The target is the LGFP repeat-containing protein from Amnibacterium flavum.

Target sequence: MVSSTGIVQQFQGQTVFATSAGAVQLVDRGETGAAYSRVGAQTGVLGWPISAQSCGLRGNGCYQDFAGGSVHWSPTTGAHATSGAVRTLWGTTGWESGPLAYPKADAVTSGGVTTQEFQGGQIRVDAQGTATYLLR

Starting minibinder sequence: NAQIIAGAGELEGDGDDADIQIPKPMTIEETKEFIRNLKKQLRKLKRELKRERNPFKRQYIKNLIKVAKIHIRFLKKQLKKLKEAAQ

The two are predicted to dock like this:
Amino acid sequence: MVSSTGIVQQFQGQTVFATSAGAVQLVDRGETGAAYSRVGAQTGVLGWPISAQSCGLRGNGCYQDFAGGSVHWSPTTGAHATSGAVRTLWGTTGWESGPLAYPKADAVTSGGVTTQEFQGGQIRVDAQGTATYLLR
Amino acid sequence: NAQIIAGAGELEGDGDDADIQIPKPMTIEETKEFIRNLKKQLRKLKRELKRERNPFKRQYIKNLIKVAKIHIRFLKKQLKKLKEAAQ
């Protein structure tokens, strides 16, 4: 749920997101922007962006933080959002530097169960909200 | 590894009001507060720019300053319209 009002303004290569509290951030309209849009942009699970995109991660990856999660990109996986229990568990395994590495697909929810594929395996959140992971 | 900030290039486009969306309508008081918050952020960004030496971070800050000025100007117009409609 989008919790605050703000301004959204598109430029040729970036979209500006400015909250009424005065926070202003840019999201590239490339792969990261596309991933953000797939999960509902500022009105979706991620909410408004809270940081700039940072690069130089393992494997030349990038990430950007949002109120409800993050979008991580790498040259081999493209950009994918993580949020909720999936992202929490992924963080405890060490994010992109851990054994799961980068997300390689968007999360999928079916029958109350959420799964997300990573380079090193899968995270699964059952209908009760219990998150587990499997290394492959 | 050196951290690289996305958006280091200059924002392209004139910042036309037609490209600006306010997803949720705002009251007069919310609009006034938004303007105040943006003015505070603008001052903060200008101070940060003076101290920042990284050229990528400097350009990102310059982009945010440009946007804040555009949004303040736009919101002042919106405020005038809201006040006229309330008479």

Nothing here has been measured at the bench: every structure and every effect on binding is a computed prediction.

If P23→V is engineered into this binder, the target is predicted to find it a tighter partner. Proline, in a binder loop, rests against target V8. Valine instead lies against target G6 and W48 and forms a backbone hydrogen bond with G6. Proline has no amide hydrogen to donate, so an ordinary backbone at this position plausibly explains the gain. Elsewhere, binder Q41 and N63 reach target G22 and L26, while binder A6 loses its backbone bond to target Q53. This variant becomes the reference, the design against which new changes are judged.

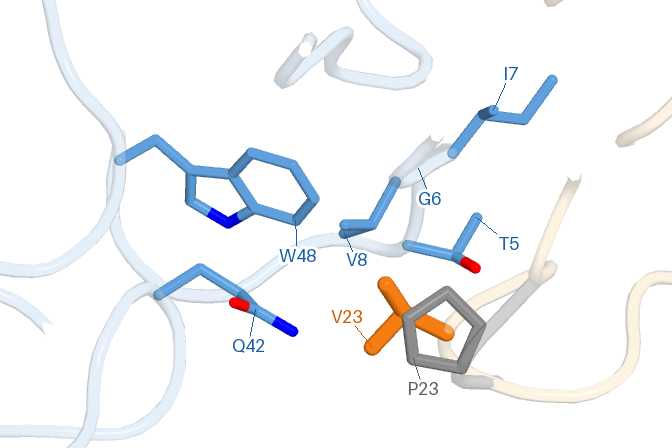
P23→V beside target G6, V8 and W48, with the old side chain gray, the new one orange and target residues blue. Each close-up shows one of several predicted models, with close polar atoms joined by dashes; the description keeps to bonds found in a majority of the models.

It seems that L11→H + L64→H, when placed in the reference, is very unfavorable to predicted binding. The loop leucine at 11 sits against target F11 and Q14, and L64, on the binder's second helix, covers target V24, Q25 and L26. With the histidines, no reliable bound arrangement emerges. Polar rings probably suit these largely greasy patches poorly, though neither change is tested alone. Both leucines stay.

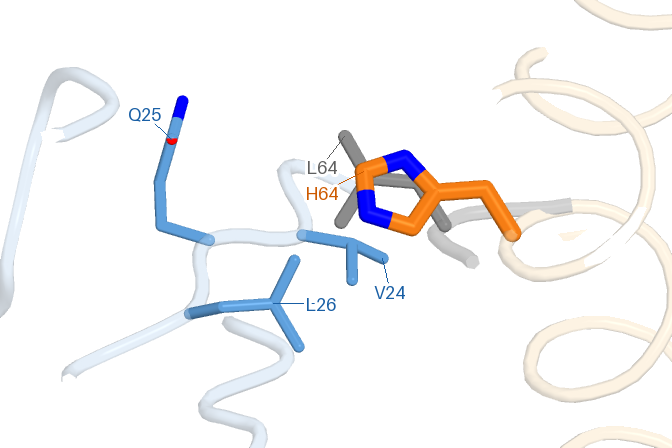
L64→H with target V24, Q25 and L26.

The L11→F + E12→M variant is expected to bind the target less avidly than the reference. Phenylalanine keeps the leucine's contacts with target F11 and Q14 and adds target L26, but methionine gives up the glutamate's contact with target Q12. Binder A6 and N63 also part from target C55 and L26. A larger side chain can reach more surface without the whole variant benefiting, and the pair is dropped.

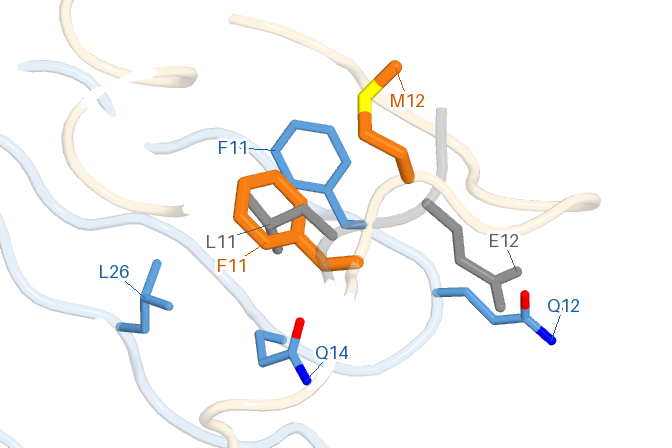
L11→F + E12→M with target F11, Q12, Q14 and L26.

Honestly, the Q21→V + K24→R mutant looks like an improvement in the prediction. Position 21, in the binder's strand, keeps its backbone hydrogen bond with target V8, and arginine engages target T5 just as lysine does. Valine's preference for strands may help, but the contacts do not explain the gain. Both changes enter the reference.

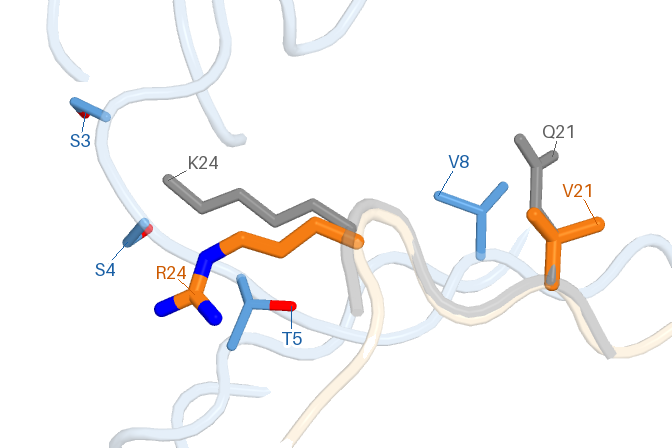
Q21→V + K24→R with target S3, S4, T5 and V8.

Our model estimates that L11→A + V23→P + R24→P + F74→H greatly diminishes binding, and it cannot place the binder with confidence. Alanine shortens the side chain that meets target F11, while the prolines replace residues whose backbones bond to target G6 and T5. Binder F74 only grazes target I7, making it a less obvious suspect. None of these changes is kept.

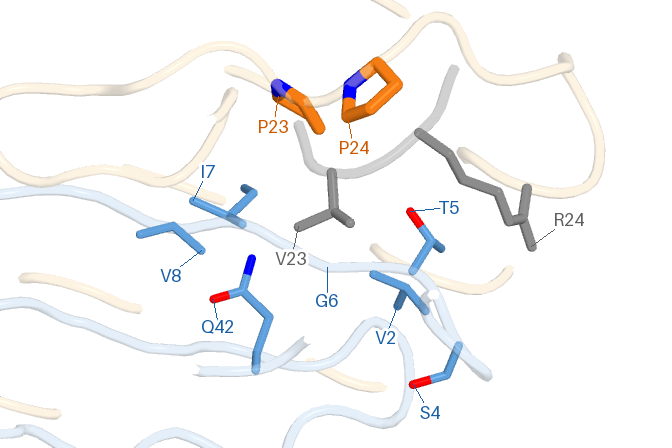
V23→P + R24→P, laid onto the reference pose, near target T5, G6, I7 and V8.

With A6→I + H71→L built into the binder, the target is predicted to find it a much looser partner. Loop position 6 moves its contact from target Q53 to C55. On the second helix, leucine still touches target I7 but cannot reproduce the histidine's hydrogen bond to target Q9, and binder R24 loses its backbone bond to target T5. The lost bonds or the added bulk at 6 could be responsible. The reference stands.

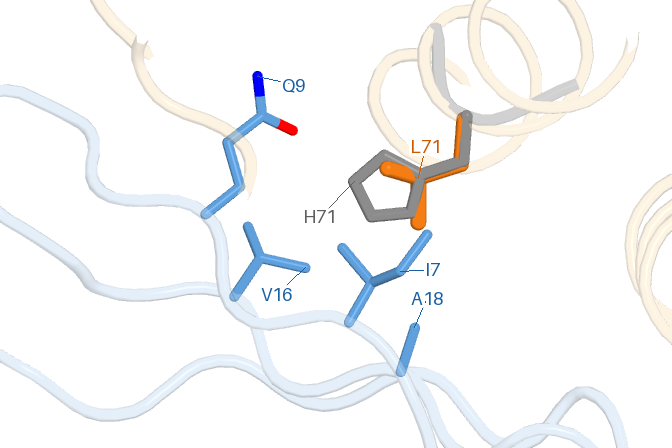
H71→L with target I7, Q9, V16 and A18.

It seems that I4→E is inconsequential for predicted binding. This loop position holds target C55 through a backbone hydrogen bond, which glutamate makes as well. That probably explains why a greasy side chain can give way to a charged one with so little effect. The reference keeps isoleucine.

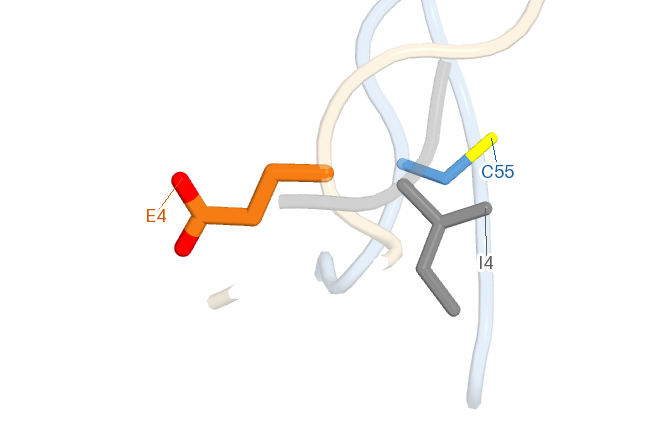
I4→E with target C55.

The V21→L + F34→L variant is expected to bind far less avidly than the reference, and its placement is uncertain. In the reference, position 21 meets target V8 through its backbone, whereas F34 projects from the binder's first helix across target G6, I7, T19 and S20. Losing that broad ring is the likelier cause, although this pair cannot prove it. Neither change is retained.

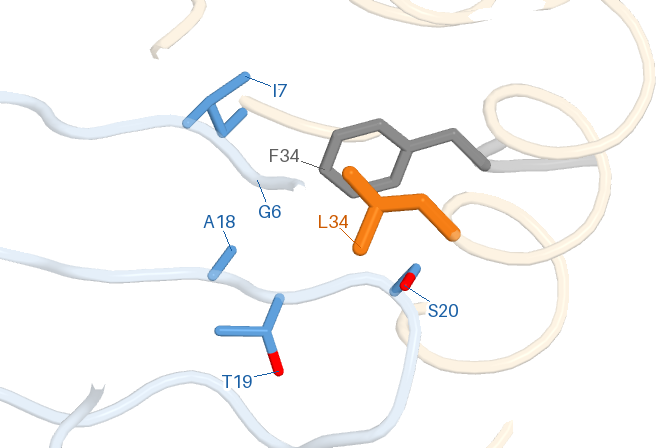
F34→L with target G6, I7, A18, T19 and S20.

Honestly, the I5→V + E12→D + N37→V + L75→D mutant looks like a large step backward, with no convincing complex predicted. In the reference, binder I5 touches target A52, E12 touches target Q12, and N37 hydrogen-bonds to the backbone of target S20. A valine side chain cannot make that bond, and aspartate at 75 puts a charge where leucine meets target I7. Either could be costly, and the set is discarded.

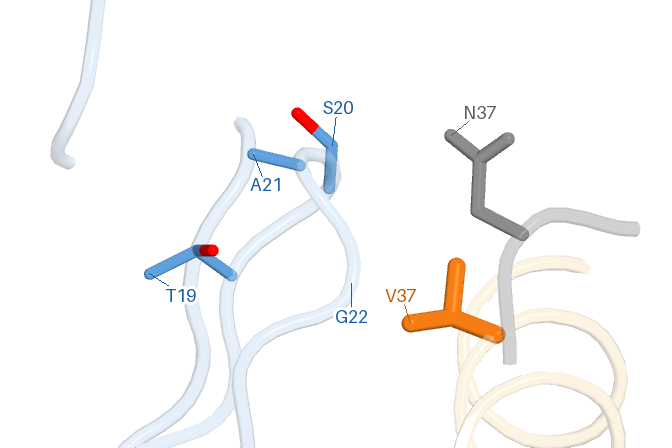
N37→V with target T19, S20, A21 and G22.

Our model estimates that V23→R sharply weakens binding, leaving no dependable pose. Arginine could in principle form valine's backbone bond with target G6, so the trouble presumably lies in its side chain. The space beside target G6 and W48 appears to suit something compact and nonpolar better than something long and charged. Valine stays.

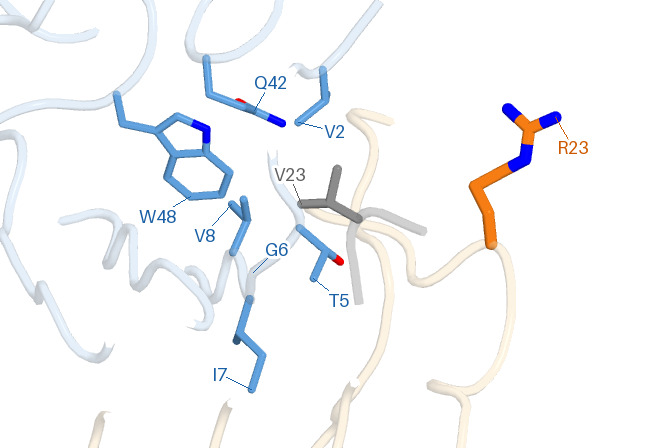
V23→R, laid onto the reference pose, near target G6, V8, Q42 and W48.

If F34→D is introduced, the target is predicted to hold the binder far more loosely. Aspartate hydrogen-bonds to target T5 and S20 but gives up the ring's coverage of target G6, I7 and T19. The binder shifts, separating its I20 from target Q9 and handing the backbone bond with target V8 from its V21 to its D19. New hydrogen bonds apparently cannot repay the loss of aromatic packing, so phenylalanine remains.

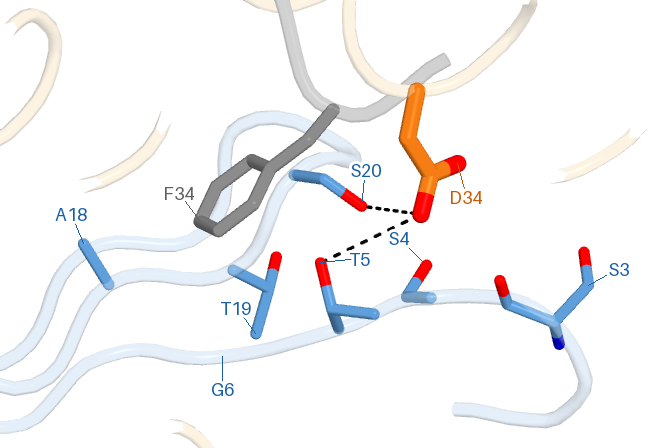
F34→D with target T5, G6, T19 and S20.

It seems that Q3→L + V67→G + A68→T + H71→A, placed in the reference, is favorable to predicted binding. Leucine at loop position 3 trades a hydrogen bond to target S54 for packing against target S54, L57 and Y63. On the second helix, glycine gives up valine's hold on target F11 and V16, threonine just brushes target V24, and alanine keeps contact with target I7 without bonding to Q9. The histidine's bond is therefore dispensable in this setting.

Meanwhile, binder D19 gains a backbone bond with target Q10, and binder I70 reaches target F11. Smaller side chains may let the helix settle differently, but no single change can be credited. All four pass into the reference.

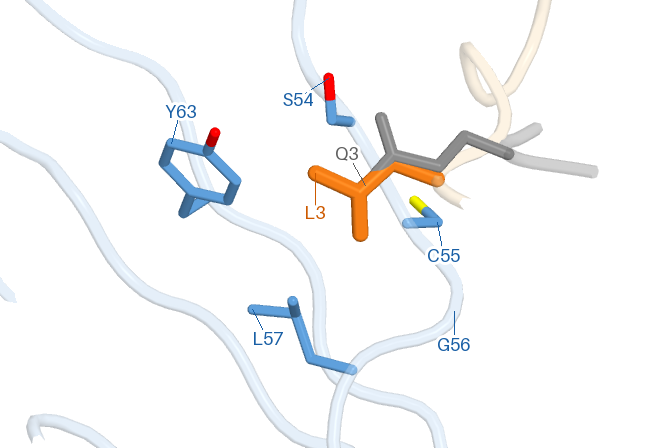
Q3→L with target S54, C55, G56, L57 and Y63.

The L3→Q + G67→A variant is expected to bind about as well as the reference. Glutamine loses target L57 but still touches target S54 and hydrogen-bonds to Y63. Alanine nestles against target F11 and V16, and its backbone bonds to target Q9. Either both positions are tolerant or the effects cancel. The reference is unchanged.

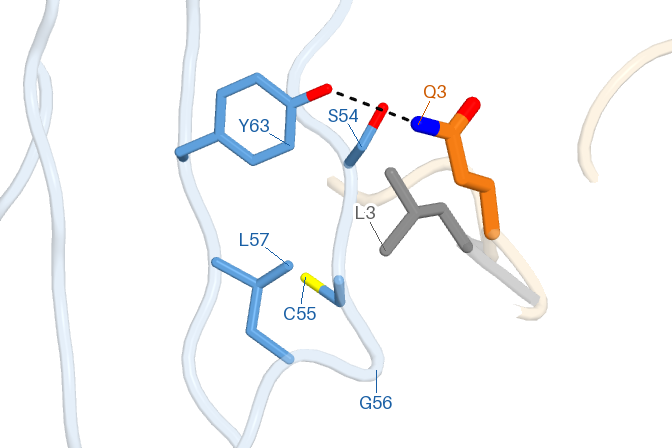
L3→Q with target S54, C55, G56, L57 and Y63.

Honestly, the I4→H + A6→V + F34→L + N37→Y mutant looks like a major setback in the prediction, which finds no trustworthy pose. In the reference, positions 4 and 6 meet target C55 and Q53. The first-helix changes are the stronger suspects, since they remove both the ring lying over target G6 and I7 and the amide bonded to target S20. The variant is set aside.

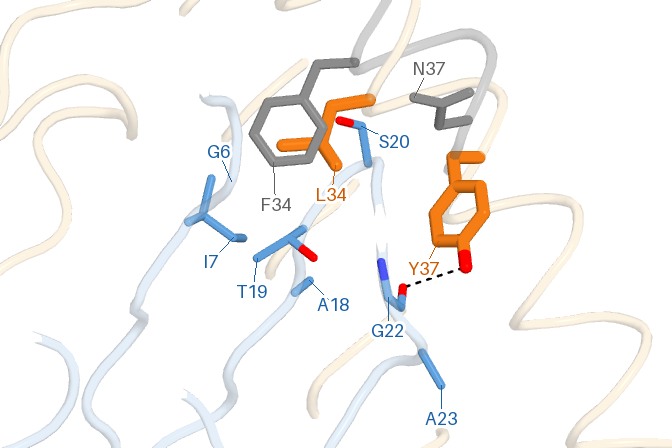
F34→L + N37→Y with target G6, I7, T19, S20 and G22.

Our model estimates that L11→F + D14→I + V23→F + Q41→S greatly reduces binding. Position 11 loses steady contact, while isoleucine at 14 picks up target F11. Phenylalanine at 23 lies against target Q42, T43 and W48 but loses the backbone bond to G6, and serine bonds to the backbone of target G22, which glutamine simply touches. The binder shifts, and its L3 leaves target S54, L57 and Y63. Excess bulk at 23 would fit the arginine result, though it is not isolated here. Nothing is carried forward.

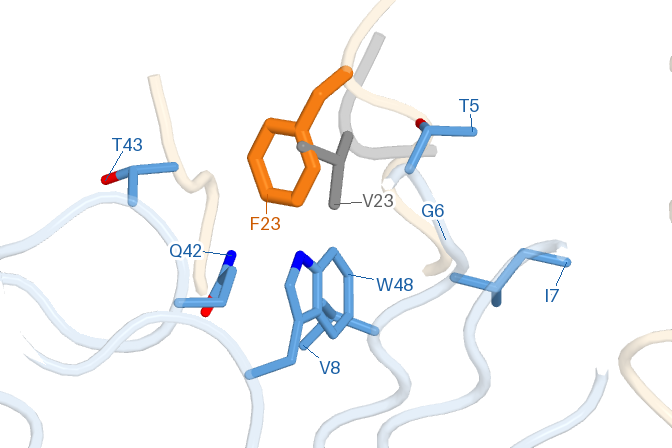
V23→F with target G6, Q42, T43 and W48.

If N37→Y + L38→F is engineered into the binder, the target is predicted to find it a far looser partner, with no well-defined docking position. In the reference, these first-helix residues meet the target loop of S20, A21 and G22. The large rings probably crowd that turn, besides removing the asparagine's hydrogen bond. Both are rejected.

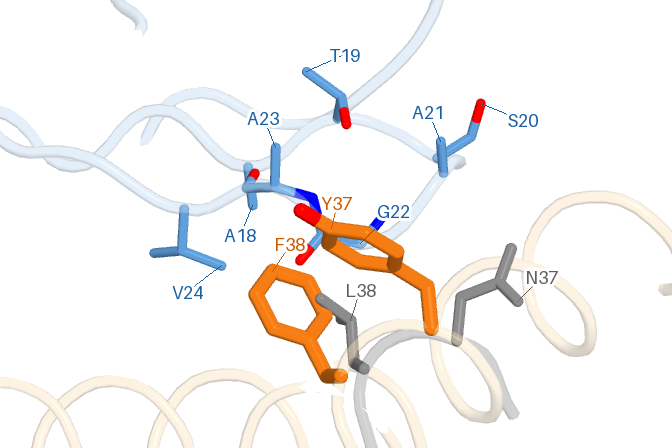
N37→Y + L38→F, laid onto the reference pose, near target S20, A21 and G22.

It seems that L11→A, on its own, is highly unfavorable to predicted binding. Leucine spans target F11, Q14 and V16, whereas alanine makes no lasting contact. The binder moves, and its L3 again leaves target S54, L57 and Y63. This suggests that leucine at 11 anchors the long N-terminal loop, and it stays in the reference.

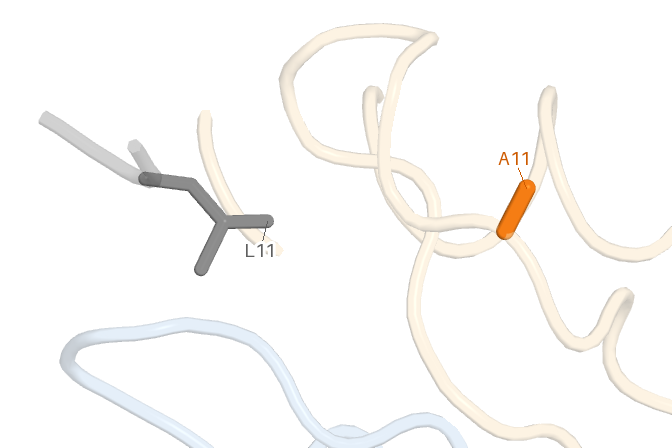
L11→A, with the reference binder laid onto the variant's pose and no target residue within drawing distance.

The G15→P + V21→E variant is expected to bind more avidly than the reference. Glycine only skims target Q9 and F11, while proline sits against the F11 ring and may also stiffen the loop. Binder D14 joins it there, and binder L11 extends to target L26. Glutamate preserves the backbone bond with target V8. The contacts point toward proline, but the changes are not separated, and both are adopted.

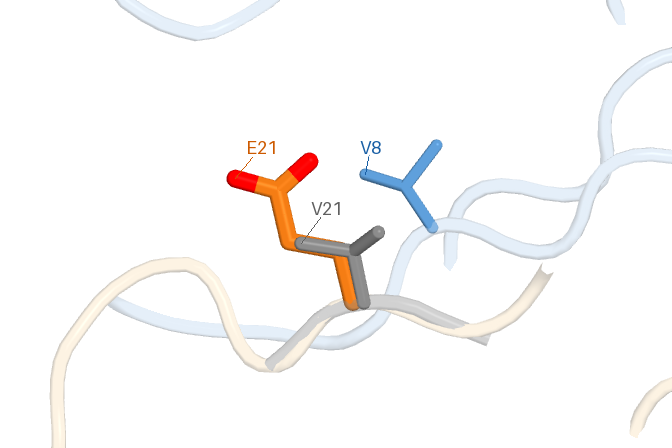
V21→E with target V8.

This last variant is the best design overall, predicted to bind far better than the start and with a confidently modelled interface. It carries Q3→L + G15→P + Q21→E + P23→V + K24→R + V67→G + A68→T + H71→A.

Final sequence: NALIIAGAGELEGDPDDADIEIVRPMTIEETKEFIRNLKKQLRKLKRELKRERNPFKRQYIKNLIKGTKIAIRFLKKQLKKLKEAAQ

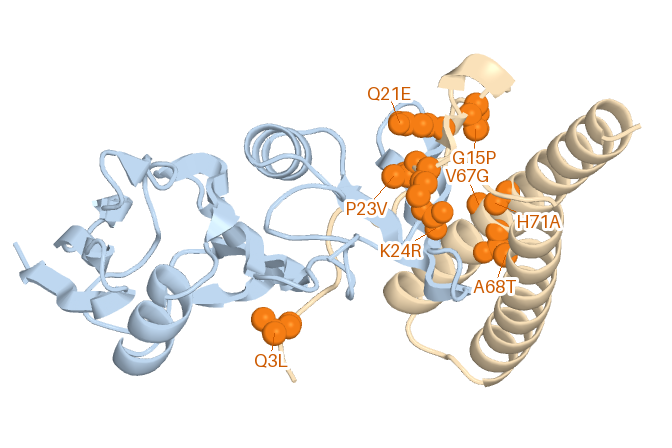
The whole final complex, with the target pale blue, the binder pale orange and side chains that differ from the start as orange spheres.

The predictions favor a binder built around positions 11, 23 and 34, each supported by a change made alone. They call for a leucine-sized nonpolar side chain at 11 against target F11 and Q14, a compact one at 23 beside target W48 with its backbone free to bond to G6, and an aromatic ring at 34 over target G6, I7, T19 and S20. Grouped changes suggest, less firmly, proline at 15, a hydrogen-bonding asparagine at 37, leucines at 64 and 75, and small residues at 67 and 71. Binder positions 4 and 21 pair with target C55 and V8 through the backbone and can accept a charge.

The predictions argue against trimming 11 to alanine, placing proline or a bulky side chain at 23, trading the ring at 34 for a charge and, more tentatively, putting large rings at 37 and 38 beside the target's S20 to G22 loop.